The target is a PaaI family thioesterase from Bacillales. Its site is a stretch of β-strands and adjoining loops, where acidic and basic side chains lie among a few hydrophobic ones.

Target sequence: MANNLSTRKEIIFKTLQAEPYANFLGFKLISAEDGCAVAEVMPTENMLNSHGTVHGGVIFSIADFVFAAASNSYGQIAVGVNNNINYLSAAFPNKLLRAEAKEVRRTRKLAWYSIKVFSEDELVATMEAMVYVKSEYFVKE

Starting antibody Fv: VH: QVQLVQSGAEVKKPGASVKVSCKAFGYTFTDGFMHWVRQAPGQGLEWVGWISGFSGITRYAQKFQGRVTMTRDTSISTAYMELSRLRSDDTAVYYCARVNSSSGLAFGSWGQGTMVTVSS VL: DIQMTQSPSSVSASVGDRVTIACQASQYIYDDLNWYQQRPGKAPQLLIYKASNLQSGVPSRFSGSGSGTDFTLTINSLQPEDFATYYCQQSKSSPSTFGGGTKLEIK

Here is the predicted structure of the unmutated complex.
Amino acid sequence: MANNLSTRKEIIFKTLQAEPYANFLGFKLISAEDGCAVAEVMPTENMLNSHGTVHGGVIFSIADFVFAAASNSYGQIAVGVNNNINYLSAAFPNKLLRAEAKEVRRTRKLAWYSIKVFSEDELVATMEAMVYVKSEYFVKE
Amino acid sequence: QVQLVQSGAEVKKPGASVKVSCKAFGYTFTDGFMHWVRQAPGQGLEWVGWISGFSGITRYAQKFQGRVTMTRDTSISTAYMELSRLRSDDTAVYYCARVNSSSGLAFGSWGQGTMVTVSS
Amino acid sequence: DIQMTQSPSSVSASVGDRVTIACQASQYIYDDLNWYQQRPGKAPQLLIYKASNLQSGVPSRFSGSGSGTDFTLTINSLQPEDFATYYCQQSKSSPSTFGGGTKLEIK
Repeated sequence: MANNLSTRKEIIFKTLQAEPYANFLGFKLISAEDGCAVAEVMPTENMLNSHGTVHGGVIFSIADFVFAAASNSYGQIAVGVNNNINYLSAAFPNKLLRAEAKEVRRTRKLAWYSIKVFSEDELVATMEAMVYVKSEYFVKE
Repeated sequence: QVQLVQSGAEVKKPGASVKVSCKAFGYTFTDGFMHWVRQAPGQGLEWVGWISGFSGITRYAQKFQGRVTMTRDTSISTAYMELSRLRSDDTAVYYCARVNSSSGLAFGSWGQGTMVTVSS
Repeated sequence: DIQMTQSPSSVSASVGDRVTIACQASQYIYDDLNWYQQRPGKAPQLLIYKASNLQSGVPSRFSGSGSGTDFTLTINSLQPEDFATYYCQQSKSSPSTFGGGTKLEIK
């Protein structure tokens, strides 16, 4: 019998990191385990708003990516039902953008997440988010 | 005001480990990163690594990879740096430092330093 | 990693003198360059951030300039309290790195 726990965690991570939208945006998944996740991107010229800072849509997208990775890190399908984001300061090109997600609470059907987005050391956004947890798994139990 | 208060001086023998603490006051600990910087006697400043207050993810300078472990306890707003397999050239003052949100990623706040002496 | 080369390693000067200290980065760092003052037995203190912005409470005799790879700290009309060691530091990317320091001594 193969090492099923280690193999299962690897399959989950590869599935989450392979998200087509995240790959289109160049997001790299750093970790996703036990309701927590971290992702990074170096912003490109195509990610800027009209004032030359990182577009709020990009900041939201990386926050949403780590939220999805964190909530689905157990291999059970969870779908986002609410996001509330606050933008606290500008993020700049050529500074690494990092999003970090933590599970606040999980019940059988609902889970809540806290997300922070950093431009290098600077906190640029916070997000609170909630998923509905489905009975289905995307990887064998 | 932001204040970083470090644990007291340590004397260790070669091969031992040391764990230095840094208690943070005056900001939300989970909104930022704690950096560690050391300075050997008569020498310059050397960055050791950082830890995220929020996630606990770490990044270490390559020189310390495998010998340094950074942790934190968010319930008491405290960061820790542990250095193992100590040798005499690890003798230094170890500082914790924090980026201020208004100072362009510069270290605007520093702990008072913790002297670690490694001698036989 | 981005290497920071600081020069000179030491300088002797008198009260009232003008001193310049240079810092060069091995890669383009825009204006993500910071300057610190360290007095003997004390932690470093931030003087200048983002190449040219004075930290609150820092006297106007201190100024910073440069961008890209070449940066300068200038101290006009030295005072007795300015005799210390000065460090530059890049904050463009991890790992954050420091120059080797410049010790400013009284002549």

All structures and binding effects described here are predicted by computation, and none has been measured. Numbering is sequential along each chain, without an antibody scheme. Binder residues are marked VH or VL, and unmarked residues belong to the target.

In the starting design, CDR-H2 lies across the strands at Val38, Glu40, Arg98, Glu100 and Lys102, while CDR-H1 meets Lys116, Phe118, Asp121 and Leu123. CDR-H3 and CDR-L1 reach the loops around Lys95 and Asp121. Each mutant is made from, and compared with, the best design so far, called the reference.

VH Thr30→Trp/Val99→Lys gives a large predicted loss. In the reference, VH Thr30 hydrogen bonds to Lys116 through backbone and side chain, and VH Val99 rests against Asp121. The mutant cannot be placed reliably on the target. Tryptophan replaces a small hydroxyl side chain with a bulky ring, and lysine may be too long for its space despite the nearby acid. Either could be responsible.

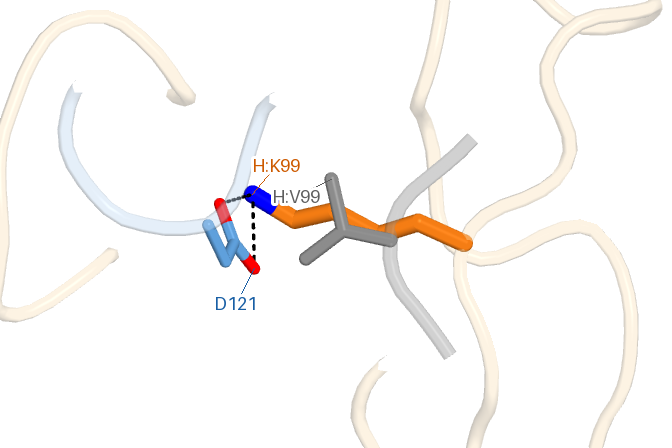
VH Val99→Lys beside target Asp121, with the old side chain in gray, the new one in orange and the target in blue. Here and below, any dashes link polar atoms that lie close in one sampled model; the text counts only contacts that most of the models share.

VH Asp31→Asn/VL Asp32→Glu is predicted to bind better and becomes the reference. VH Asn31 trades the aspartate's salt bridge to Lys116 for a hydrogen bond and stays against Leu123. VL Glu32 keeps the salt bridge to Lys95, which its extra methylene may let it reach more comfortably. The gain belongs to the pair, but it shows that the model does not require a charge at VH 31.

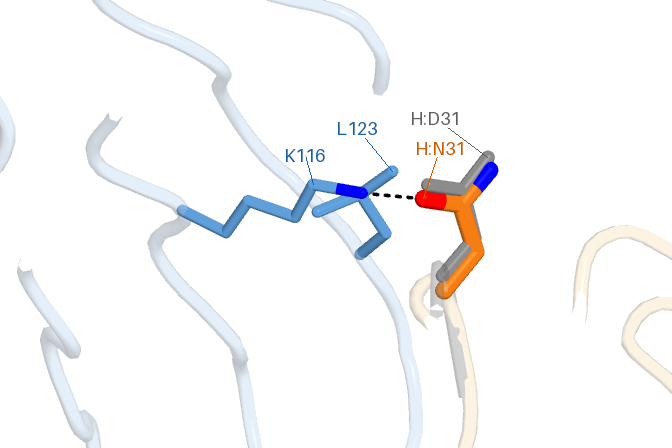
VH Asp31→Asn with target Lys116 and Leu123.

With VH Asn31→Ser/Phe33→Ile, computed binding goes down sharply. VH Asn31 had engaged Lys116 and Leu123, and the VH Phe33 ring had lain against Phe118 and Asp121. No dependable complex emerges for the mutant. Serine may fall short of its partners, and isoleucine, which branches next to the backbone, may fit poorly, but these effects cannot be separated.

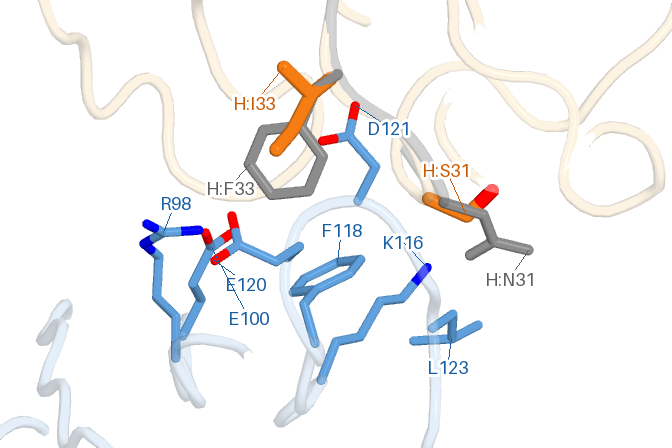
VH Asn31→Ser/Phe33→Ile overlaid on the reference pose, near target Lys116, Phe118, Asp121 and Leu123.

For VH Leu105→Ser/Gly108→Pro, both in CDR-H3, the predicted effect is strongly negative, and the binding mode becomes uncertain. VH Leu105 had leaned on Lys95 and Glu120, offering a nonpolar surface that serine lacks. VH Gly108 had no lasting contact with the target, but proline restricts the backbone and could reshape the loop.

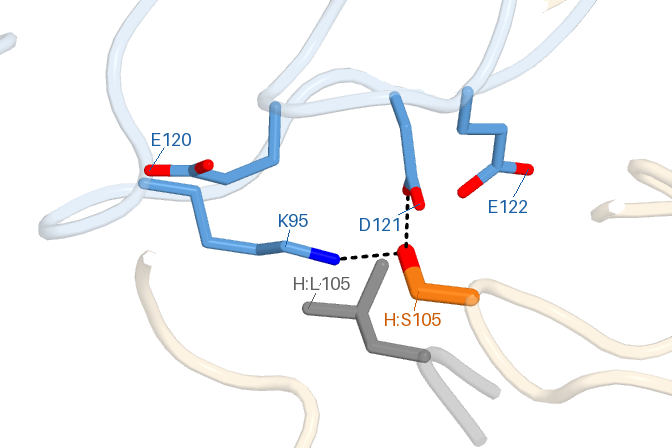
VH Leu105→Ser among target Lys95, Glu120, Asp121 and Glu122.

VH Thr30→Tyr/Arg59→Asp is predicted to bind far more weakly. The reference has VH Thr30 hydrogen bonded to Lys116, and VH Arg59 in a salt bridge with Glu40, close to the like charge of Arg98. Aspartate might suit Arg98, but it would also face Glu40 with a negative charge. With no trustworthy pose for the mutant, that repulsion and the tyrosine's bulk both remain possible causes.

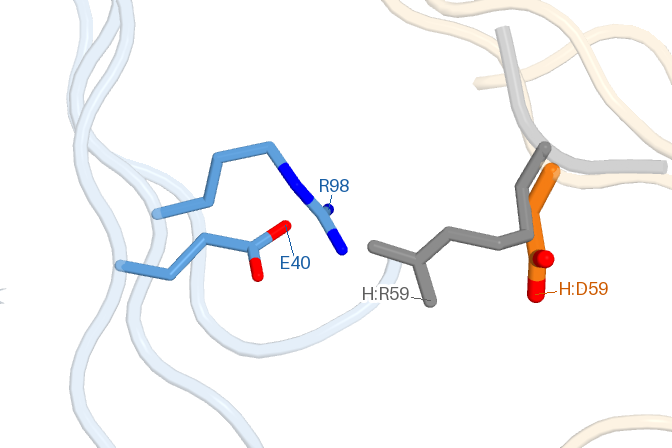
VH Arg59→Asp overlaid on the reference pose, with target Glu40 and Arg98.

VH Ser55→Leu/Arg59→Asn brings a large predicted loss and leaves the Fv without a settled position. VH Ser55 had sat against Glu100 and hydrogen bonded to it, which a leucine side chain cannot do. Asparagine is neutral and cannot replace the VH Arg59 salt bridge to Glu40. The mutant therefore plausibly leaves both acids less well partnered.

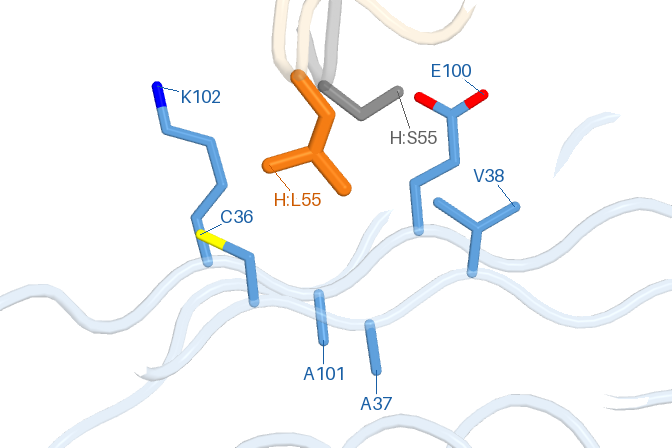
VH Ser55→Leu overlaid on the reference pose, near target Val38, Glu100 and Lys102.

With VH Ile57→Phe/VL Ser94→His, computed binding goes up, and both mutations are carried forward. VH Phe57 covers Ile30 and Val38 as the isoleucine did, and its broad ring may fill this hydrophobic patch better. VL Ser94 had no consistent contact, whereas the histidine brushes Glu120 and Asp121 from CDR-L3. Either change, or both, may supply the gain.

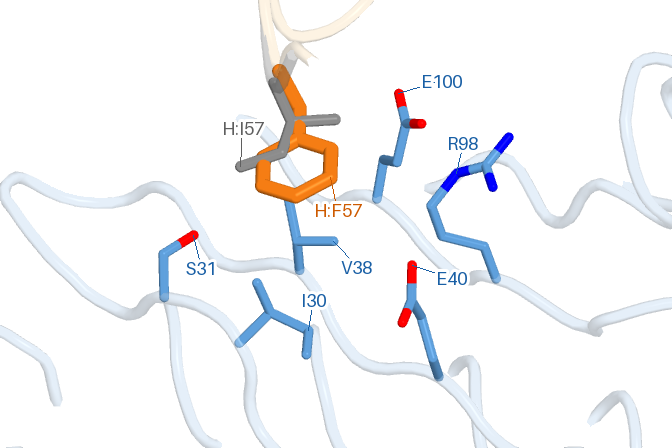
VH Ile57→Phe with target Ile30, Val38, Glu40 and Arg98.

VH Phe33→Ser/Ser52→Thr is predicted to bind much worse. In the reference, VH Phe33 touches Arg98, Phe118 and Asp121, and VH Ser52 hydrogen bonds to Glu100. The mutant's contacts cannot be read with confidence. Serine gives up most of the ring's surface, while threonine keeps a hydroxyl but adds a methyl that might crowd it.

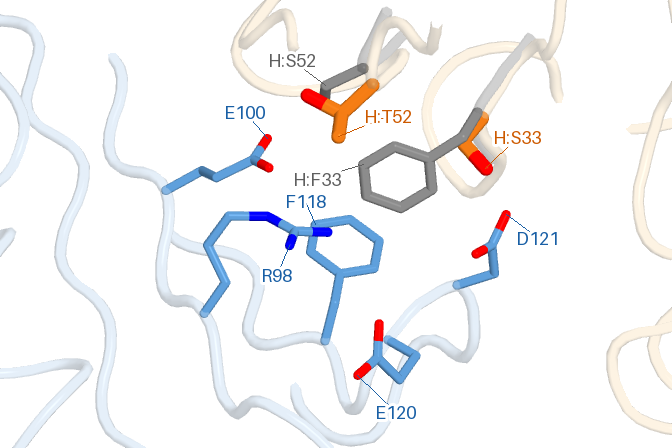
VH Phe33→Ser/Ser52→Thr overlaid on the reference pose, near target Arg98, Glu100, Phe118 and Asp121.

The predicted effect of VH Phe54→Leu/Arg59→Gly is strongly negative, with no convincing complex. VH Phe54 had spread across Glu100, Lys102, Ser114, Ile115 and Lys116, with a backbone hydrogen bond to Lys102. Leucine probably covers that surface less well, and glycine removes the side chain that paired with Glu40. Each VH Arg59 replacement so far has come with another mutation, so its own cost is unknown.

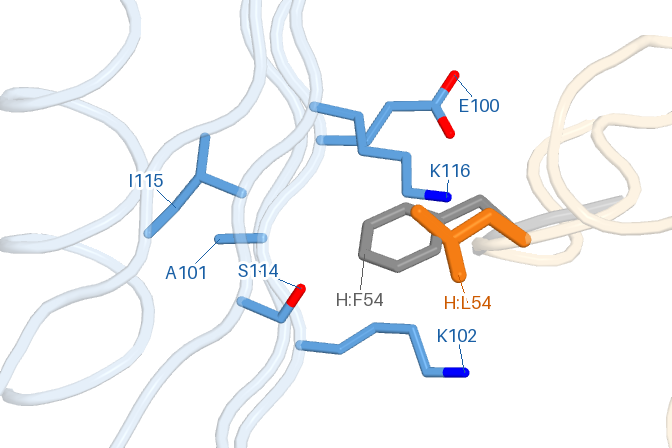
VH Phe54→Leu overlaid on the reference pose, over target Glu100, Lys102, Ser114 and Lys116.

VH Ser52→Tyr alone produces a large predicted loss. The serine had hydrogen bonded to Glu100, and replacing it is enough to leave the docking unresolved. Tyrosine also has a hydroxyl, but holds it much farther out on a rigid ring, which suggests that this spot has room only for a short hydrogen bond donor.

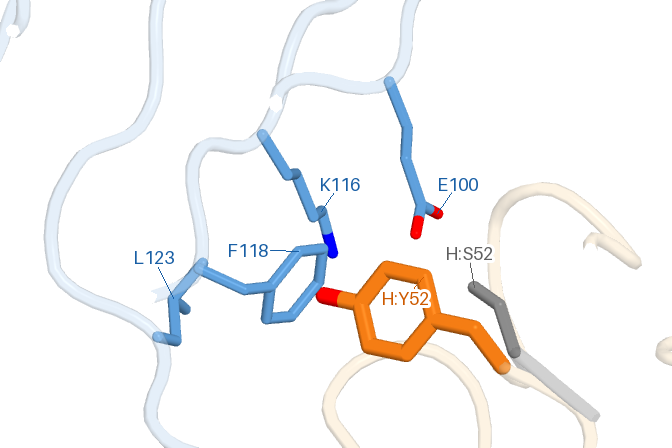
VH Ser52→Tyr overlaid on the reference pose, with target Glu100, Lys116, Phe118 and Leu123.

VH Phe33→Leu alone produces a predicted gain and joins the reference. The ring had contacted Arg98, Phe118 and Asp121, whereas leucine keeps only Asp121, so the contacts do not explain the result. A smaller, more flexible hydrophobe may let its neighbours settle. An aromatic ring is evidently unnecessary here, although the mutants containing isoleucine or serine caution against assuming that any smaller residue will do.

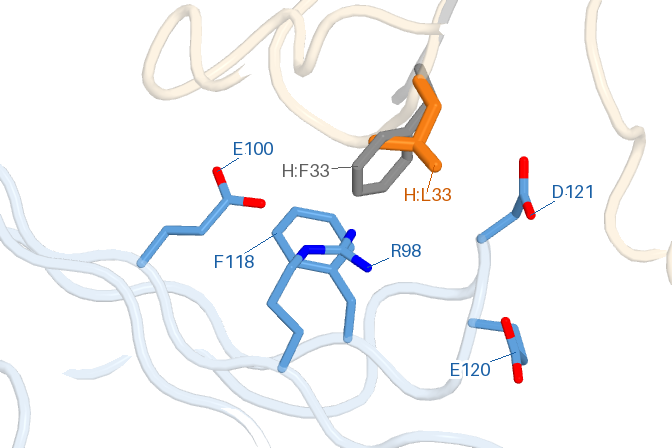
VH Phe33→Leu with target Arg98, Phe118 and Asp121.

VH Thr30→Ser leaves computed binding essentially unchanged, and the reference keeps threonine. Serine makes the same backbone and side-chain hydrogen bonds to Lys116. The threonine methyl thus seems to add little, and a small hydroxyl residue appears sufficient.

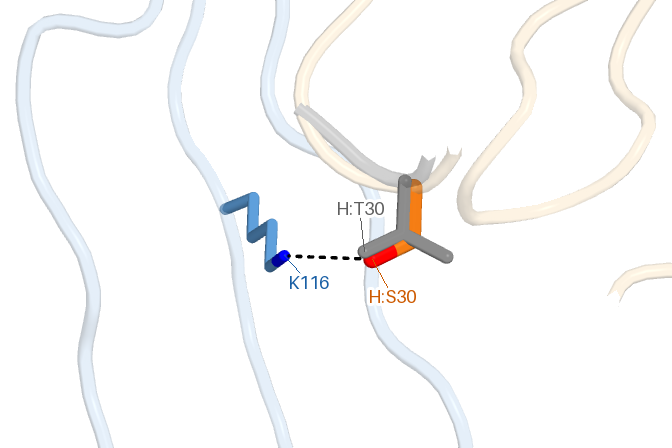
VH Thr30→Ser beside target Lys116.

With VH Val99→Glu, computed binding goes down steeply and no reliable pose remains. Valine had rested against Asp121, so glutamate would bring one carboxylate up to another. Since the mutant containing lysine here also fared badly, the broader inference is that this space suits a compact nonpolar side chain better than a long charged one.

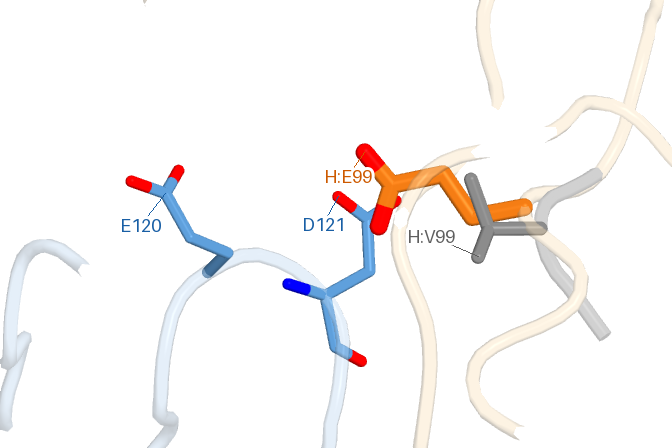
VH Val99→Glu overlaid on the reference pose, near target Glu120 and Asp121.

VH Leu33→Phe/His35→Arg is predicted to bind far worse, and its placement is uncertain. Both residues had met Asp121, VH Leu33 by packing and VH His35 by a hydrogen bond. Phenylalanine merely restores the previous reference, which had a defined pose, so the arginine is the likely cause of the collapse. Although its charge complements Asp121, it is probably too long to take the histidine's place.

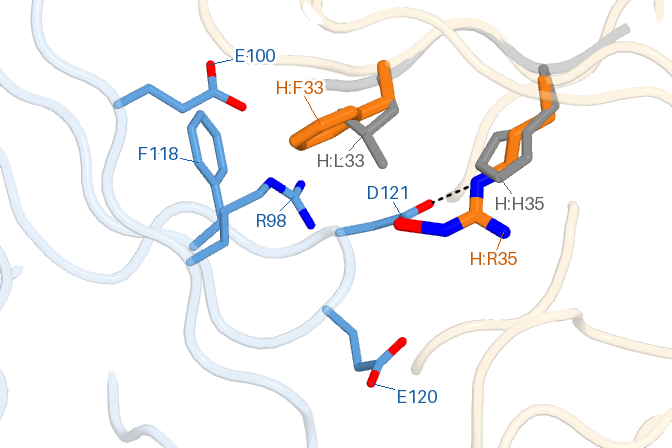
VH Leu33→Phe/His35→Arg with target Arg98, Phe118, Glu120 and Asp121.

For VH Trp50→Lys/Phe54→Asp, the predicted loss is large, and the model finds no clear way to bind. VH Trp50 had lain against Arg98, and VH Phe54 across the strands bearing Glu100 and Lys116. Aromatic faces pack well on long charged side chains. The mutations remove those faces and would set lysine by Arg98 and aspartate by Glu100, so lost packing and repulsion may both contribute.

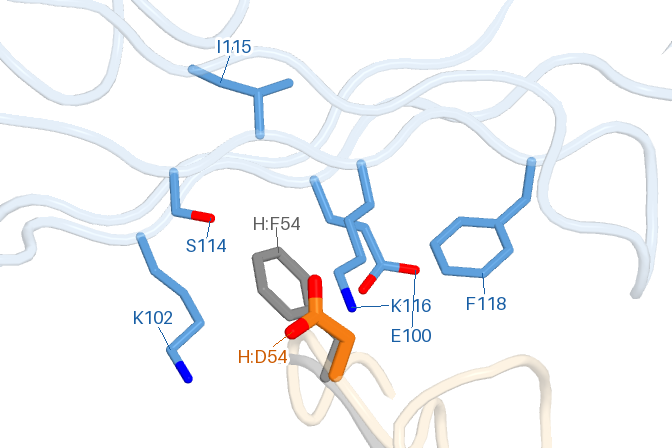
VH Phe54→Asp overlaid on the reference pose, over target Glu100, Lys102, Ser114 and Lys116.

VH Ser52→Tyr/Ser101→Asn has a strongly negative predicted effect, again without a credible complex. VH Ser52 had hydrogen bonded to Glu100, while VH Ser101 only grazed Glu122. The tyrosine was already damaging alone and could account for the whole result, so little can be learned about the asparagine.

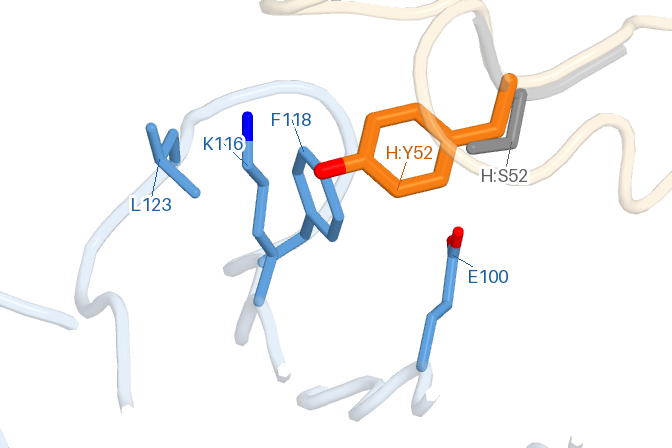
VH Ser52→Tyr overlaid on the reference pose, near target Glu100, Lys116, Phe118 and Leu123.

VH Asn31→Asp/Phe54→Trp is predicted to bind more weakly and is not kept, although it retains a defined pose. VH Asp31 regains the salt bridge to Lys116 and still touches Leu123. VH Trp54 preserves the backbone hydrogen bond to Lys102 and lies against Lys102, Ser114 and Lys116, but loses Glu100 and Ile115. The larger ring may sit less snugly, though the return to aspartate could also contribute.

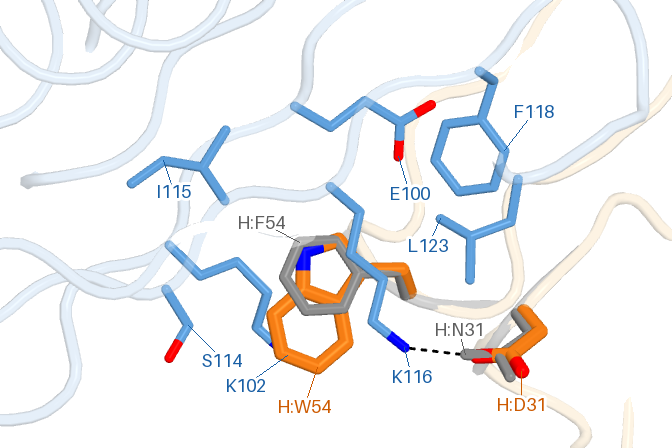
VH Asn31→Asp/Phe54→Trp with target Glu100, Lys102, Ile115, Lys116 and Leu123.

The best design overall carries VH Asp31→Asn/Phe33→Leu/Ile57→Phe and VL Asp32→Glu/Ser94→His. It is predicted to bind far more tightly than the starting Fv, with a confidently modelled interface in which VH Phe57 also reaches Arg98 and VL His94 hydrogen bonds to Glu120.

Final design: VH: QVQLVQSGAEVKKPGASVKVSCKAFGYTFTNGLMHWVRQAPGQGLEWVGWISGFSGFTRYAQKFQGRVTMTRDTSISTAYMELSRLRSDDTAVYYCARVNSSSGLAFGSWGQGTMVTVSS VL: DIQMTQSPSSVSASVGDRVTIACQASQYIYDELNWYQQRPGKAPQLLIYKASNLQSGVPSRFSGSGSGTDFTLTINSLQPEDFATYYCQQSKSHPSTFGGGTKLEIK

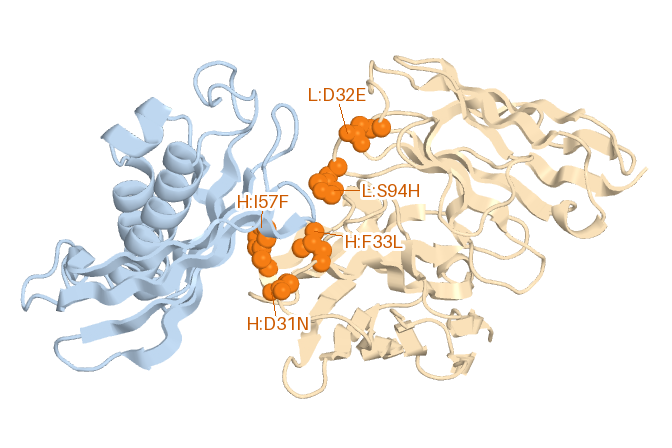
The whole final complex, with the target in pale blue, the binder in pale orange and the side chains that differ from the start as orange spheres.

On the target's strands, the predictions favor a CDR-H2 that combines aromatic surfaces with small hydrogen bond donors. VH Trp50 lies on Arg98, VH Phe54 spans the surface around Lys102 and Lys116, and VH Phe57 covers Ile30 and Val38. Between them, VH Ser52 and VH Ser55 hold Glu100, while VH Arg59 pairs with Glu40. Lys116 is well served by neutral polar partners, with threonine or serine at VH 30 and asparagine at VH 31.

At the loops, they favor aliphatic side chains at VH 33, VH 99 and VH 105 around Asp121, with VH His35 supplying the hydrogen bond. An acid at VL 32 meets Lys95, and histidine at VL 94 meets Glu120. Of the retained mutations, only leucine at VH 33 has a predicted benefit shown on its own, since the others arrived in pairs.

The predictions argue most directly against bulk at VH 52, an acid at VH 99 and arginine at VH 35. Paired mutations also cast doubt on large rings at VH 30 and on replacing VH Phe54 or VH Arg59. Although the site is rich in charge, adding an opposite charge appears in no mutant with a predicted gain, and side chains of fitting size and shape look like the safer choice.